Varying an antibody Fv against a bacterial glyoxalase-family protein

The surface this antibody covers is made mostly of beta strands, with loops and a little helix alongside, and it mixes aromatic, aliphatic and charged side chains. It belongs to a bacterial glyoxalase/fosfomycin resistance/dioxygenase domain-containing protein. Every structure and binding outcome described here is a computed prediction, not a measurement.

Target sequence: MYLGHFSVSLAVKDIRKSLTFYEALGFEKLDGDVEQNWLILKSGEAKIGLFQGMFEEDLLTFNPSDARALEKALKDKGIEPETGTSGDEGPAHFVLKDPDGRTILVDQF

Starting Fv: VH: EVQLVQSGAEVKKPGSSVKVSCKASGGILPTNKISWVRQAPGQGLEWMGVIFPLFGITNYAQKFQGRVTITADESTSTAYMELSSLRSEDTAVYYCARRSILFPFFAYWGQGTLVTVSS VL: NFMLTQPHSVSESPGKTVTISCTRSSGSIGSNYVQWYQQRPGSAPTTVIYEDSERPSGVPDRFSGSIDSSSNSASLTISGLKTEDEADYYCQSLDVSLNEYVFGGGTKLTVL

Backbone model:
């Protein structure tokens, strides 16, 4: 089972401080604008989004090739999405909560 | 099946404005961005700008700064592109395209809207 | 700011292999991911390669993407050419300094 590409969106208090910190770790800007309070950073395979004042909590995101099939496979394992997919074709997403209440977005494009 | 449905073709006079709509089926996710890309007849693709609909954050290509306005209505899951002070060289097919904020590519494209600017 | 330069046209016979180049004018091609789009006449573009070499679901594995640092270019390679591959192809990357998406000029592929 493969959930697809992984990324994390971090809710930060001071995006400029966070940018300085992650640049020191070797991250480079892929996208975004610090003046607009959002950035996407990359180091090798690691992608991190930094967002100030946009998200209330950190968000884990996976981008699978077939979210509907993945949802069904997870349900067969007893994992029930908080929000399921809709329709039977085209883009799809579902939302999971982990045991500690973290939000996981599974988003097929 | 088309995930983004755009408004119909328009014929405009020089100096006027056009507003093209783009409805996202299935709604707009927090991680979605909507870009506008145009293509003049027989020419290549040209990026015009982007909106981050949930937050209303926009970025425009320098070439269109001051003439383009991109907006979104979250309640109808619809993005809009308005281009003012139209000239004949603005005759093109205008596409909306959707991407995830974390991926640098346009996963889905609207069907395109032909805007013809003629006197 | 940079430009992406593609050959205006390429042609090749069915069953053969074609490579379409995308050369970056300044800065490193490896600084940002390269995408490739296919556009058939009268249709919107569709993605055939993203993030240099990844294929979306439904794109045949005869489409491949690569980066060549020495020539500062990206390449789209289509093997086992079919007549339905006849289309315009565009590369694309982000200009981080301008926050603008840059498209190559496009390449018309003719399958003879």
């Amino acid at each position: 089972m493969y959930l697809g590409h992984f990324s994390v969106s971090l809710a930060v208090k001071d995006i400029r401080k966070s940018l300085t910190f992650y640049e020191a770790l070797g991250f480079e800007k892929l996208d975004g604008d610090v003046e607009q309070n959002w950035l996407i950073l990359k180091s090798g395979e690691a992608k991190i989004g930094l967002f100030q004042g946009m998200f209330e909590e950190d968000l884990l995101t996976f981008n699978p090739s077939d979210a509907r099939a993945l949802e069904k496979a997870l349900k067969d394992k007893g994992i029930e999405p908080e929000t399921g997919t809709s329709g039977d074709e085209g883009p799809a997403h579902f939302v999971l909560k982990d045991p500690d209440g973290r939000t996981i977005l599974v988003d097929q494009f | 099946e088309v995930q983004l449905v755009q408004s119909g073709a328009e014929v405009k006079k020089p100096g006027s404005s056009v507003k093209v709509s783009c409805k996202a089926s299935g709604g707009i996710l927090p991680t979605n961005k909507i870009s506008w890309v145009r293509q003049a007849p027989g020419q290549g693709l040209e990026w015009m700008g982007v909106i981050f609909p949930l937050f209303g954050i926009t970025n425009y290509a320098q070439k269109f700064q001051g003439r383009v306005t991109i907006t979104a209505d979250e309640s109808t899951s619809t993005a809009y592109m308005e281009l003012s002070s139209l000239r004949s060289e603005d005759t093109a097919v205008y596409y909306c395209a959707r991407r995830s904020i974390l991926f640098p590519f346009f996963a889905y494209w609207g069907q395109g809207t032909l805007v013809t600017v003629s006197s | 700011n940079f430009m992406l330069t593609q050959p205006h046209s390429v042609s090749e016979s069915p069953g053969k292999t074609v490579t379409i180049s995308c050369t970056r004018s300044s800065g490193s091609i490896g600084s940002n991911y390269v995408q490739w789009y296919q556009q058939r006449p009268g249709s919107a573009p569709t993605t055939v390669i993203y993030e240099d070499s990844e294929r979306p679901s439904g794109v045949p594995d005869r489409f491949s993407g690569s980066i060549d640092s020495s020539s500062n270019s990206a390449s789209l390679t289509i093997s086992g050419l079919k007549t339905e591959d006849e289309a315009d192809y565009y590369c694309q990357s982000l200009d981080v300094s301008l926050n603008e998406y840059v498209f190559g000029g496009g390449t018309k592929l003719t399958v003879l």

Antibody residues carry H: for the heavy chain or L: for the light chain, and residues without a prefix belong to the target. Numbering runs sequentially along each chain. Each variant is made from, and compared with, the template, meaning the best design so far. At first this is the starting Fv.

What does L:p.Glu51Lys, a charge reversal in CDR-L2, do? Result: Predicted affinity is far lower. L:Glu51 forms a salt bridge with Lys47, on a target strand. The variant cannot be placed reliably, so its contacts are unknown, but a lysine here would presumably turn attraction into repulsion.

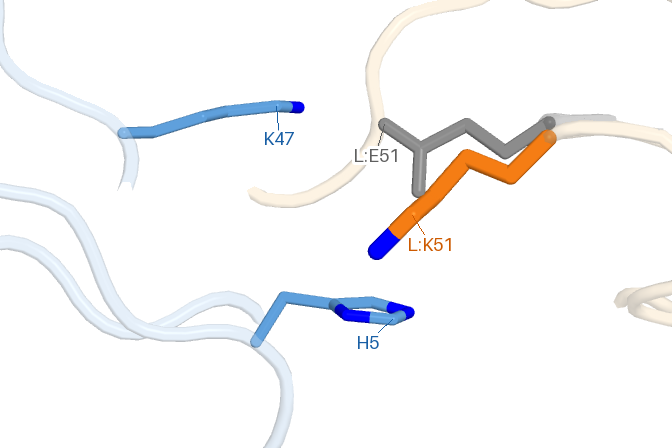
L:p.Glu51Lys is laid onto the template's pose, with the old side chain gray, the new one orange, and target His5 and Lys47 blue. Each close-up shows one of several predicted models, with close polar atoms joined by dashes; only those that persist from model to model count as bonds in the text.

Does adding a hydroxyl in CDR-H3, through H:p.Phe103Tyr, matter? Result: Predicted affinity is about the same, and the template stays. The phenylalanine lies against His5, Asn63 and Phe109. Tyrosine trades His5 for Lys47 and hydrogen-bonds to Asn63, while H:Asn59 gains a bond to Gln36. New hydrogen bonds may only repay the cost of taking polar groups out of water.

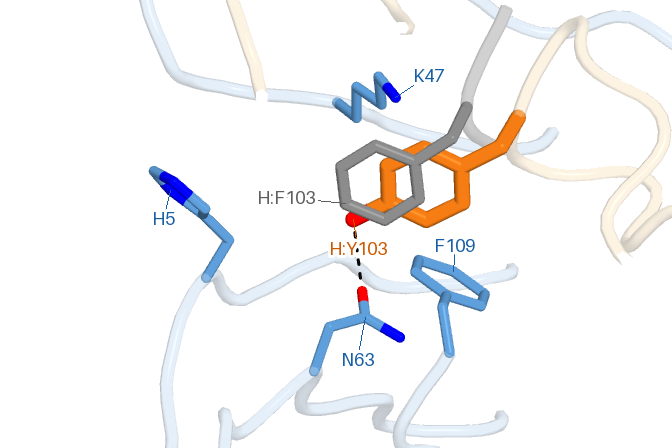
H:p.Phe103Tyr is shown with His5, Lys47, Asn63 and Phe109.

What about the slightly larger side chain of L:p.Val96Ile, in CDR-L3? Result: The mutation is computed to be neutral and is not kept. Valine and isoleucine both rest against Lys29, and the extra carbon finds no new partner.

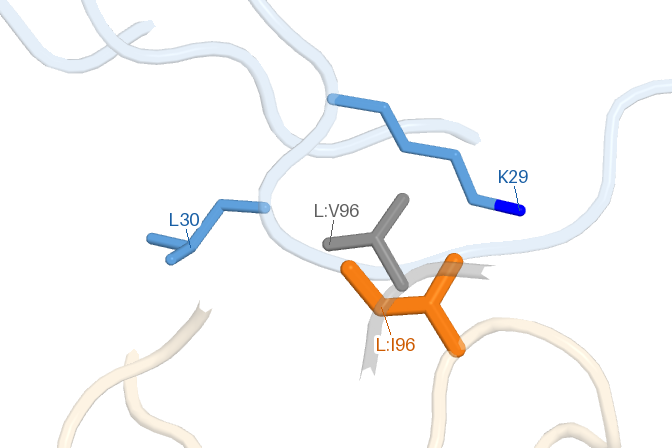
L:p.Val96Ile is shown beside Lys29 and Leu30.

How does CDR-H2 respond to the acid introduced by H:p.Ile57Glu? Result: There is a large predicted loss. H:Ile57 sits against Gln36 and Met54, whereas the variant has no dependable pose. A likely reason is that a carboxylate, which needs water or polar partners, is a poor neighbor for methionine.

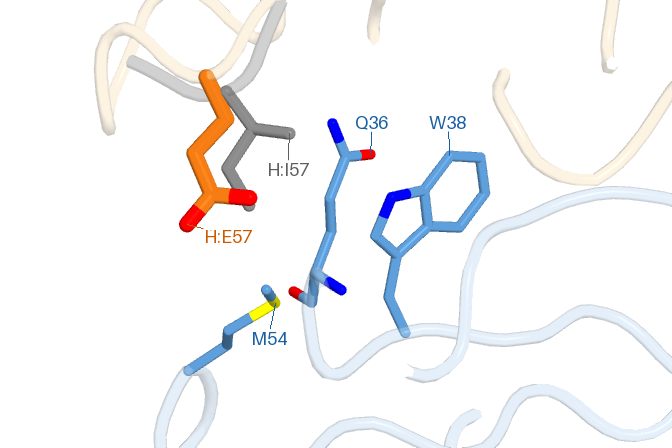
H:p.Ile57Glu is overlaid on the template's pose near Gln36, Trp38 and Met54.

What follows when L:p.Asn32Ile makes a CDR-L1 position hydrophobic? Result: The variant is less likely to bind, by the model. The asparagine only grazes Leu30, and isoleucine makes no lasting contact with the target. Elsewhere, H:Asn59 gains a hydrogen bond to Gln36. These contacts do not explain the loss.

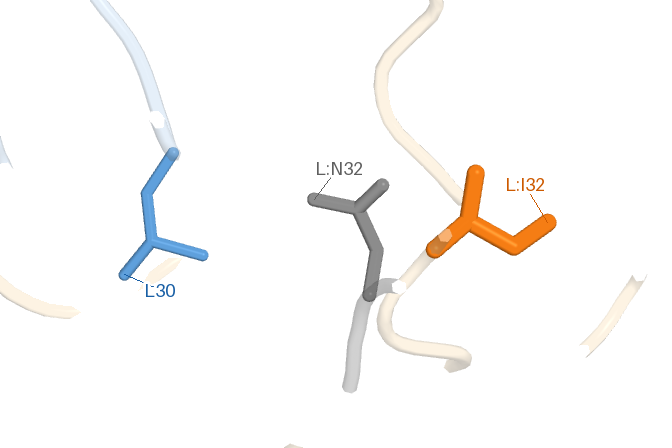
L:p.Asn32Ile is shown with Leu30.

How does a small, uncharged polar residue fare in CDR-H2, as in H:p.Ile57Thr? Result: Predicted affinity is lower. Threonine still meets Gln36 but no longer reaches Met54, and H:Phe55 loses its contact with the target's Phe55. Together with the glutamate variant, this suggests that the position needs nonpolar bulk, and that polarity costs less than a full charge.

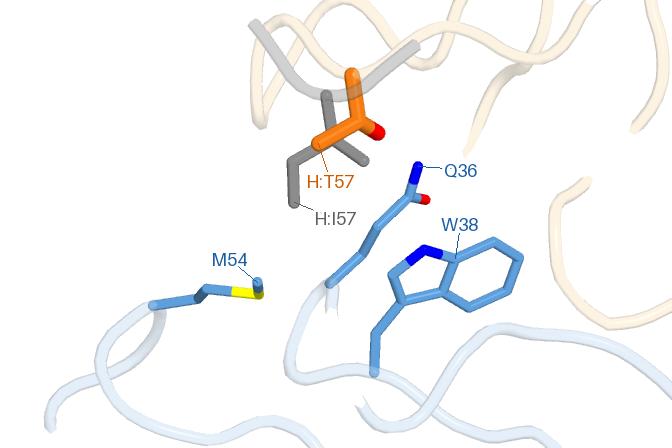
H:p.Ile57Thr appears with Gln36, Trp38 and Met54.

What happens when H:p.Phe105Gly removes a whole ring from CDR-H3? Result: The model finds little difference, and the template is retained. This position's contact with Phe109 disappears, while H:Phe52 picks up Trp38 and H:Asn59 bonds to Gln36. Those additions may compensate, or the ring may be dispensable because other CDR-H3 residues also cover Phe109.

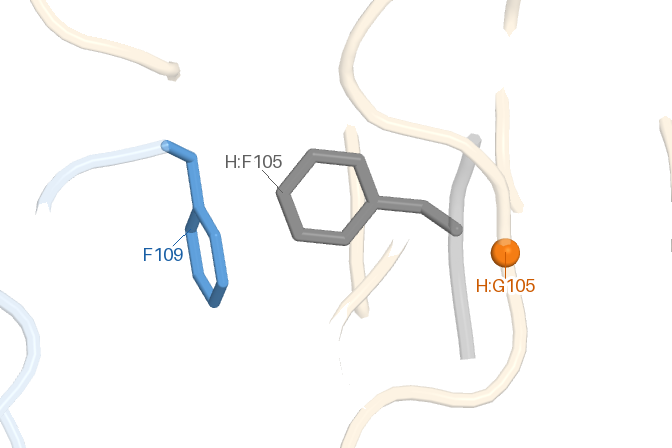
H:p.Phe105Gly is shown next to Phe109.

And if L:p.Tyr101Ser shortens a CDR-L3 side chain? Result: Predicted affinity holds roughly steady, so tyrosine stays. Its hydrogen bond to Asp31 is lost, and serine has no consistent partner on the target. Asp31 also has salt bridges to H:Lys33 and H:Arg99, which may make the tyrosine's contribution minor.

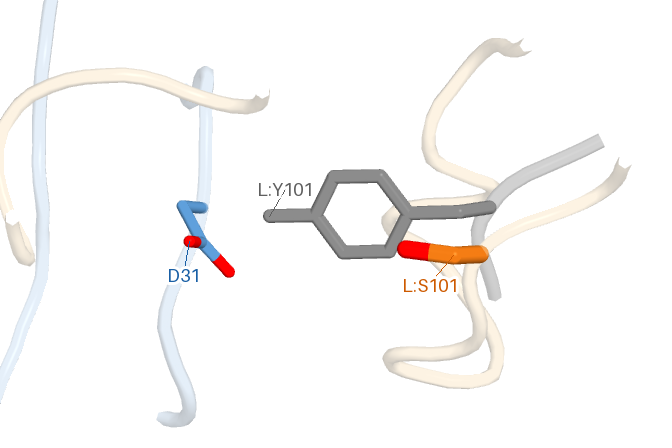
L:p.Tyr101Ser is shown with Asp31.

What comes of H:p.Leu29Ser, which puts a small polar residue in CDR-H1? Result: It brings a predicted gain and becomes the template. Serine keeps the contact that leucine makes with His93 and adds a hydrogen bond to Asp107. H:Thr31 also bonds to Asp107, and H:Tyr108 to Gln108. A small hydroxyl-bearing residue seems to let the loop settle around the strand's carboxylate, to which a leucine side chain can donate nothing.

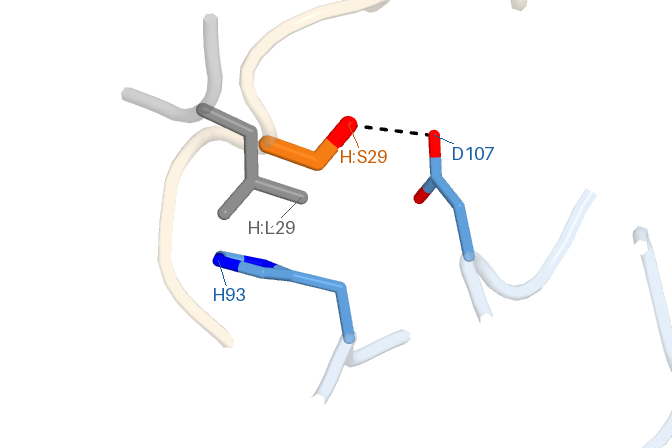
H:p.Leu29Ser appears with His93 and Asp107.

In the same loop, what is the effect of H:p.Gly26Arg? Result: It is computed to be strongly unfavorable. Glycine only brushes Arg68, Ser86, Glu89, Pro91 and Ala92. Arginine lies against Glu89 and bonds to its backbone, but it also brings positive charge close to Arg68, and the bond from H:Tyr108 to Gln108 disappears. Repulsion, perhaps with the loss of glycine's backbone freedom, appears to outweigh the new contacts.

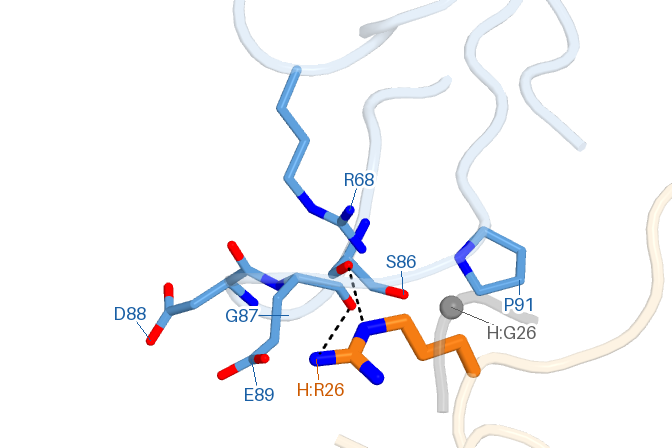
H:p.Gly26Arg is shown among Arg68, Ser86, Gly87, Asp88, Glu89 and Pro91.

Back in CDR-L2, how does L:p.Glu51Arg behave? Result: By the model, this variant is far less likely to bind. It gives up the glutamate that pairs with Lys47, and no trustworthy arrangement of the complex emerges. Since lysine and arginine fare alike, their shared positive charge in place of the acid is the probable cause.

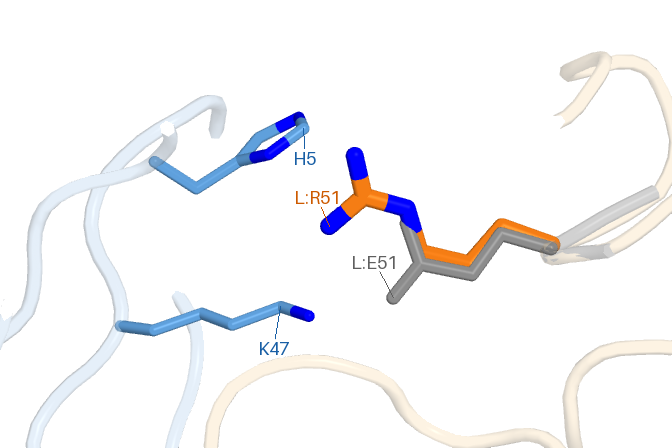
L:p.Glu51Arg is superimposed on the template's pose beside His5 and Lys47.

Does polarity count in CDR-L3, in the case of L:p.Val96Asn? Result: There is no clear predicted gain or loss, and valine remains. In this template valine only skims Lys29 and Leu30, as does asparagine, though L:Asn99 gains a hydrogen bond to Asp33. With isoleucine also neutral, the position looks peripheral and tolerant.

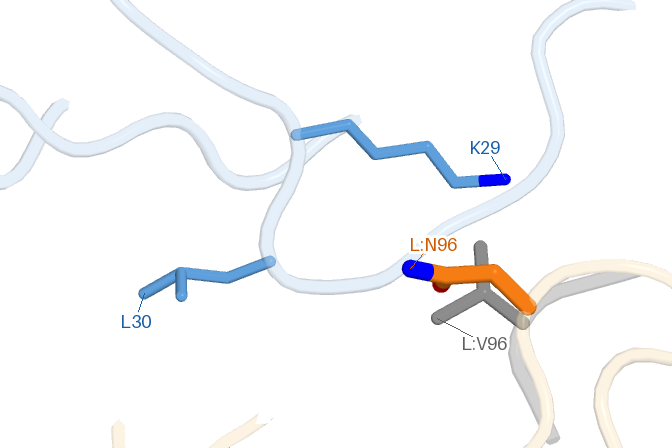
L:p.Val96Asn is shown with Lys29 and Leu30.

What does H:p.Leu54Lys, which adds a positive charge to CDR-H2, change? Result: Predicted affinity is higher, and the mutation joins H:p.Leu29Ser in the template. Leucine and lysine each make only glancing contact with the target's Phe55, so the contacts offer no explanation. Lysine may suit a largely exposed site or the target's overall acidity, but that is conjecture.

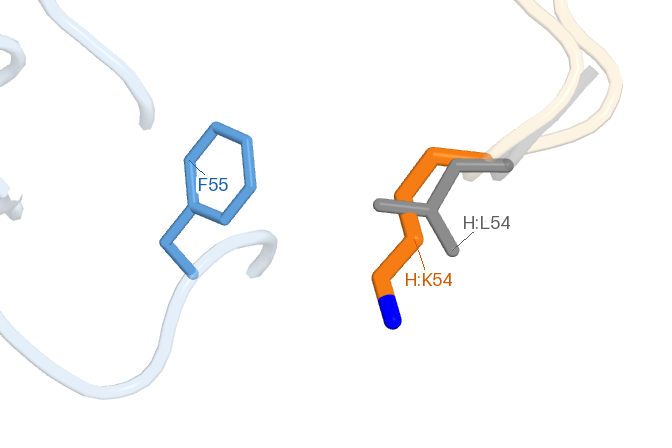
H:p.Leu54Lys is shown near the target's Phe55.

On this updated template, what does H:p.Phe103Tyr do? Result: It is again computed to be neutral and is left out. Phenylalanine now touches His5, Lys47, Asn63 and Phe109. Tyrosine keeps all but Asn63, while H:Phe52 gains contact with Met54. Either ring seems adequate here.

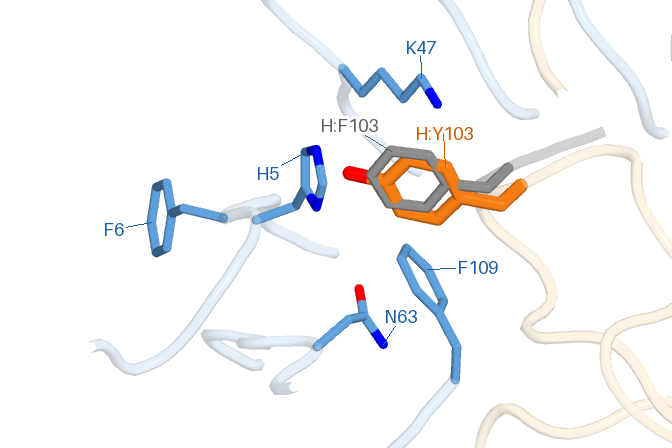
H:p.Phe103Tyr appears among His5, Phe6, Lys47, Asn63 and Phe109.

What if L:p.Asn99Tyr gives CDR-L3 a longer reach? Result: The outcome is a predicted loss. Asparagine lightly touches Lys29, Gly32 and Asp33, whereas tyrosine hydrogen-bonds to Asp31 and leans on Trp38. However, H:Lys33 loses its salt bridge to Asp31, and H:Glu1 comes near the like-charged Glu89. The tyrosine may be displacing a more valuable interaction than it supplies.

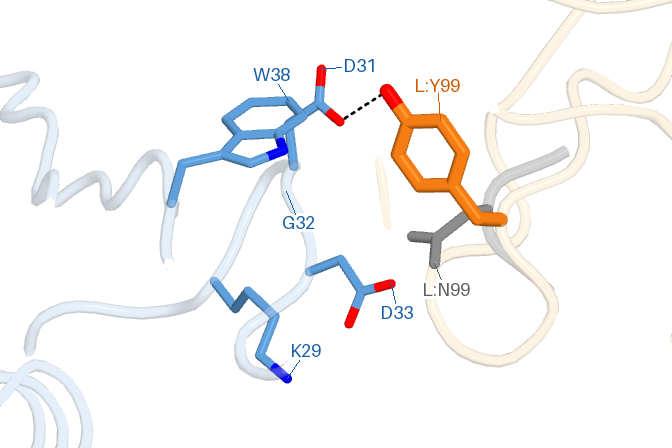
L:p.Asn99Tyr is shown with Lys29, Asp31, Gly32, Asp33 and Trp38.

How does CDR-H1 take H:p.Pro30Phe, an aromatic residue in place of proline? Result: The exchange is computed to be unfavorable. Proline rests on Leu105, while phenylalanine reaches the target's Phe55 and Leu59 instead. H:Ser29 and H:Asn32 lose their hydrogen bonds to Asp107, and H:Arg98 leaves Pro91, although L:Asn32 gains a bond to the Leu30 backbone. Proline's rigidity plausibly holds the loop in the shape that engages Asp107.

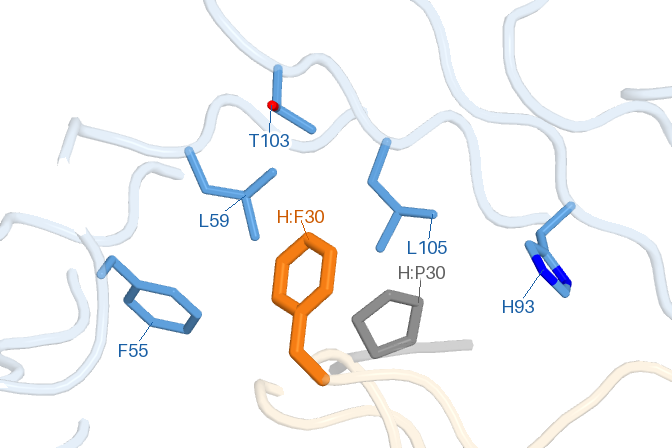
H:p.Pro30Phe appears with target residues Phe55, Leu59, His93, Thr103 and Leu105.

How does CDR-H3 take H:p.Leu102Phe, an aromatic residue in place of leucine? Result: Predicted affinity is much higher, and this variant becomes the template. Leucine contacts Ser7 and Ile40, with a backbone hydrogen bond to Lys47. Phenylalanine preserves these and also presses against Lys47 and Thr61. In CDR-H2, H:Lys54 now settles on the target's Phe55, and H:Phe55 on Phe51. The broader ring probably fills the space over the strands more completely and helps seat the neighboring loop.

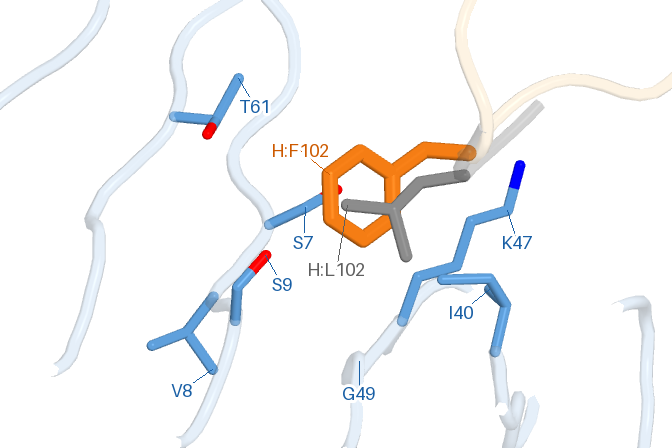
H:p.Leu102Phe is shown among Ser7, Val8, Ser9, Ile40, Lys47, Gly49 and Thr61.

What does a hydroxyl on a CDR-H2 ring, from H:p.Phe52Tyr, bring? Result: By the model, the variant is about as likely to bind as the template, which stays. Both rings lie against Trp38 and Phe51, and the hydroxyl finds no hydrogen-bond partner on the target. H:Lys54 slips off the target's Phe55 at no evident cost.

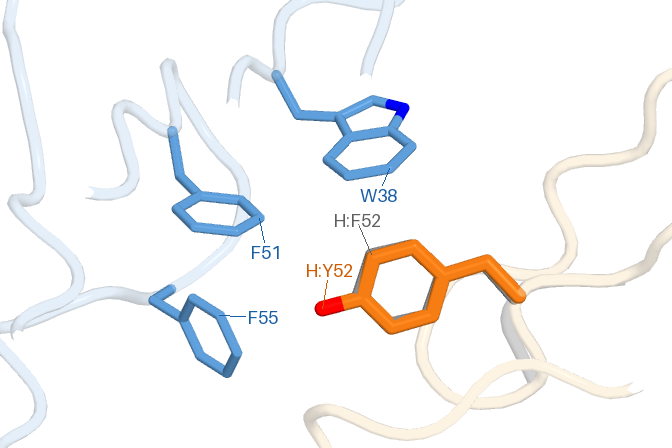
H:p.Phe52Tyr is shown with target residues Trp38, Phe51 and Phe55.

The best design of the series carries H:p.Leu29Ser/H:p.Leu54Lys/H:p.Leu102Phe. Its predicted affinity is far higher than that of the starting Fv, and its interface is modelled with confidence.

Final Fv: VH: EVQLVQSGAEVKKPGSSVKVSCKASGGISPTNKISWVRQAPGQGLEWMGVIFPKFGITNYAQKFQGRVTITADESTSTAYMELSSLRSEDTAVYYCARRSIFFPFFAYWGQGTLVTVSS VL: NFMLTQPHSVSESPGKTVTISCTRSSGSIGSNYVQWYQQRPGSAPTTVIYEDSERPSGVPDRFSGSIDSSSNSASLTISGLKTEDEADYYCQSLDVSLNEYVFGGGTKLTVL

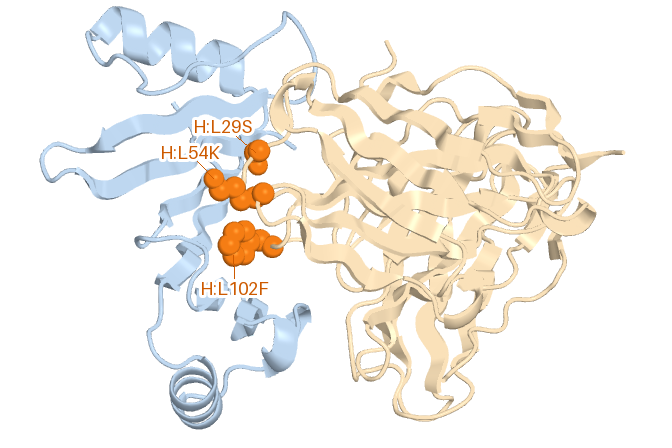
The whole final complex is shown with the target pale blue, the binder pale orange, and the side chains that differ from the start as orange spheres.

For this target, the predictions favor an interface led by the heavy chain. The largest predicted gain comes from an aromatic ring at H:102, over Ser7, Ile40, Lys47 and Thr61. Beside it, H:Ile101 and H:Phe52 cover Trp38 and Phe51, and H:Phe55 meets the loop bearing Met54. Phenylalanine and tyrosine serve about equally at H:52 and H:103. H:57 does best with nonpolar isoleucine, and H:54 prefers lysine to leucine for reasons the contacts leave open.

Around this packing, the predictions favor partners matched to the target's charges. That means an acid at L:51 facing Lys47, basic H:Lys33 and H:Arg99 paired with Asp31, and a small hydrogen-bond donor at H:29 that joins H:Thr31 and H:Asn32 at Asp107, with proline kept at H:30. Positions L:96, L:101 and H:105 tolerate the mutations tried.

The predictions disfavor positive charge at L:51, arginine at H:26 near Arg68, polar or acidic residues at H:57, and isoleucine at L:32. They also disfavor large rings at H:30 and L:99, where new contacts come at the expense of existing bonds to the target's aspartates.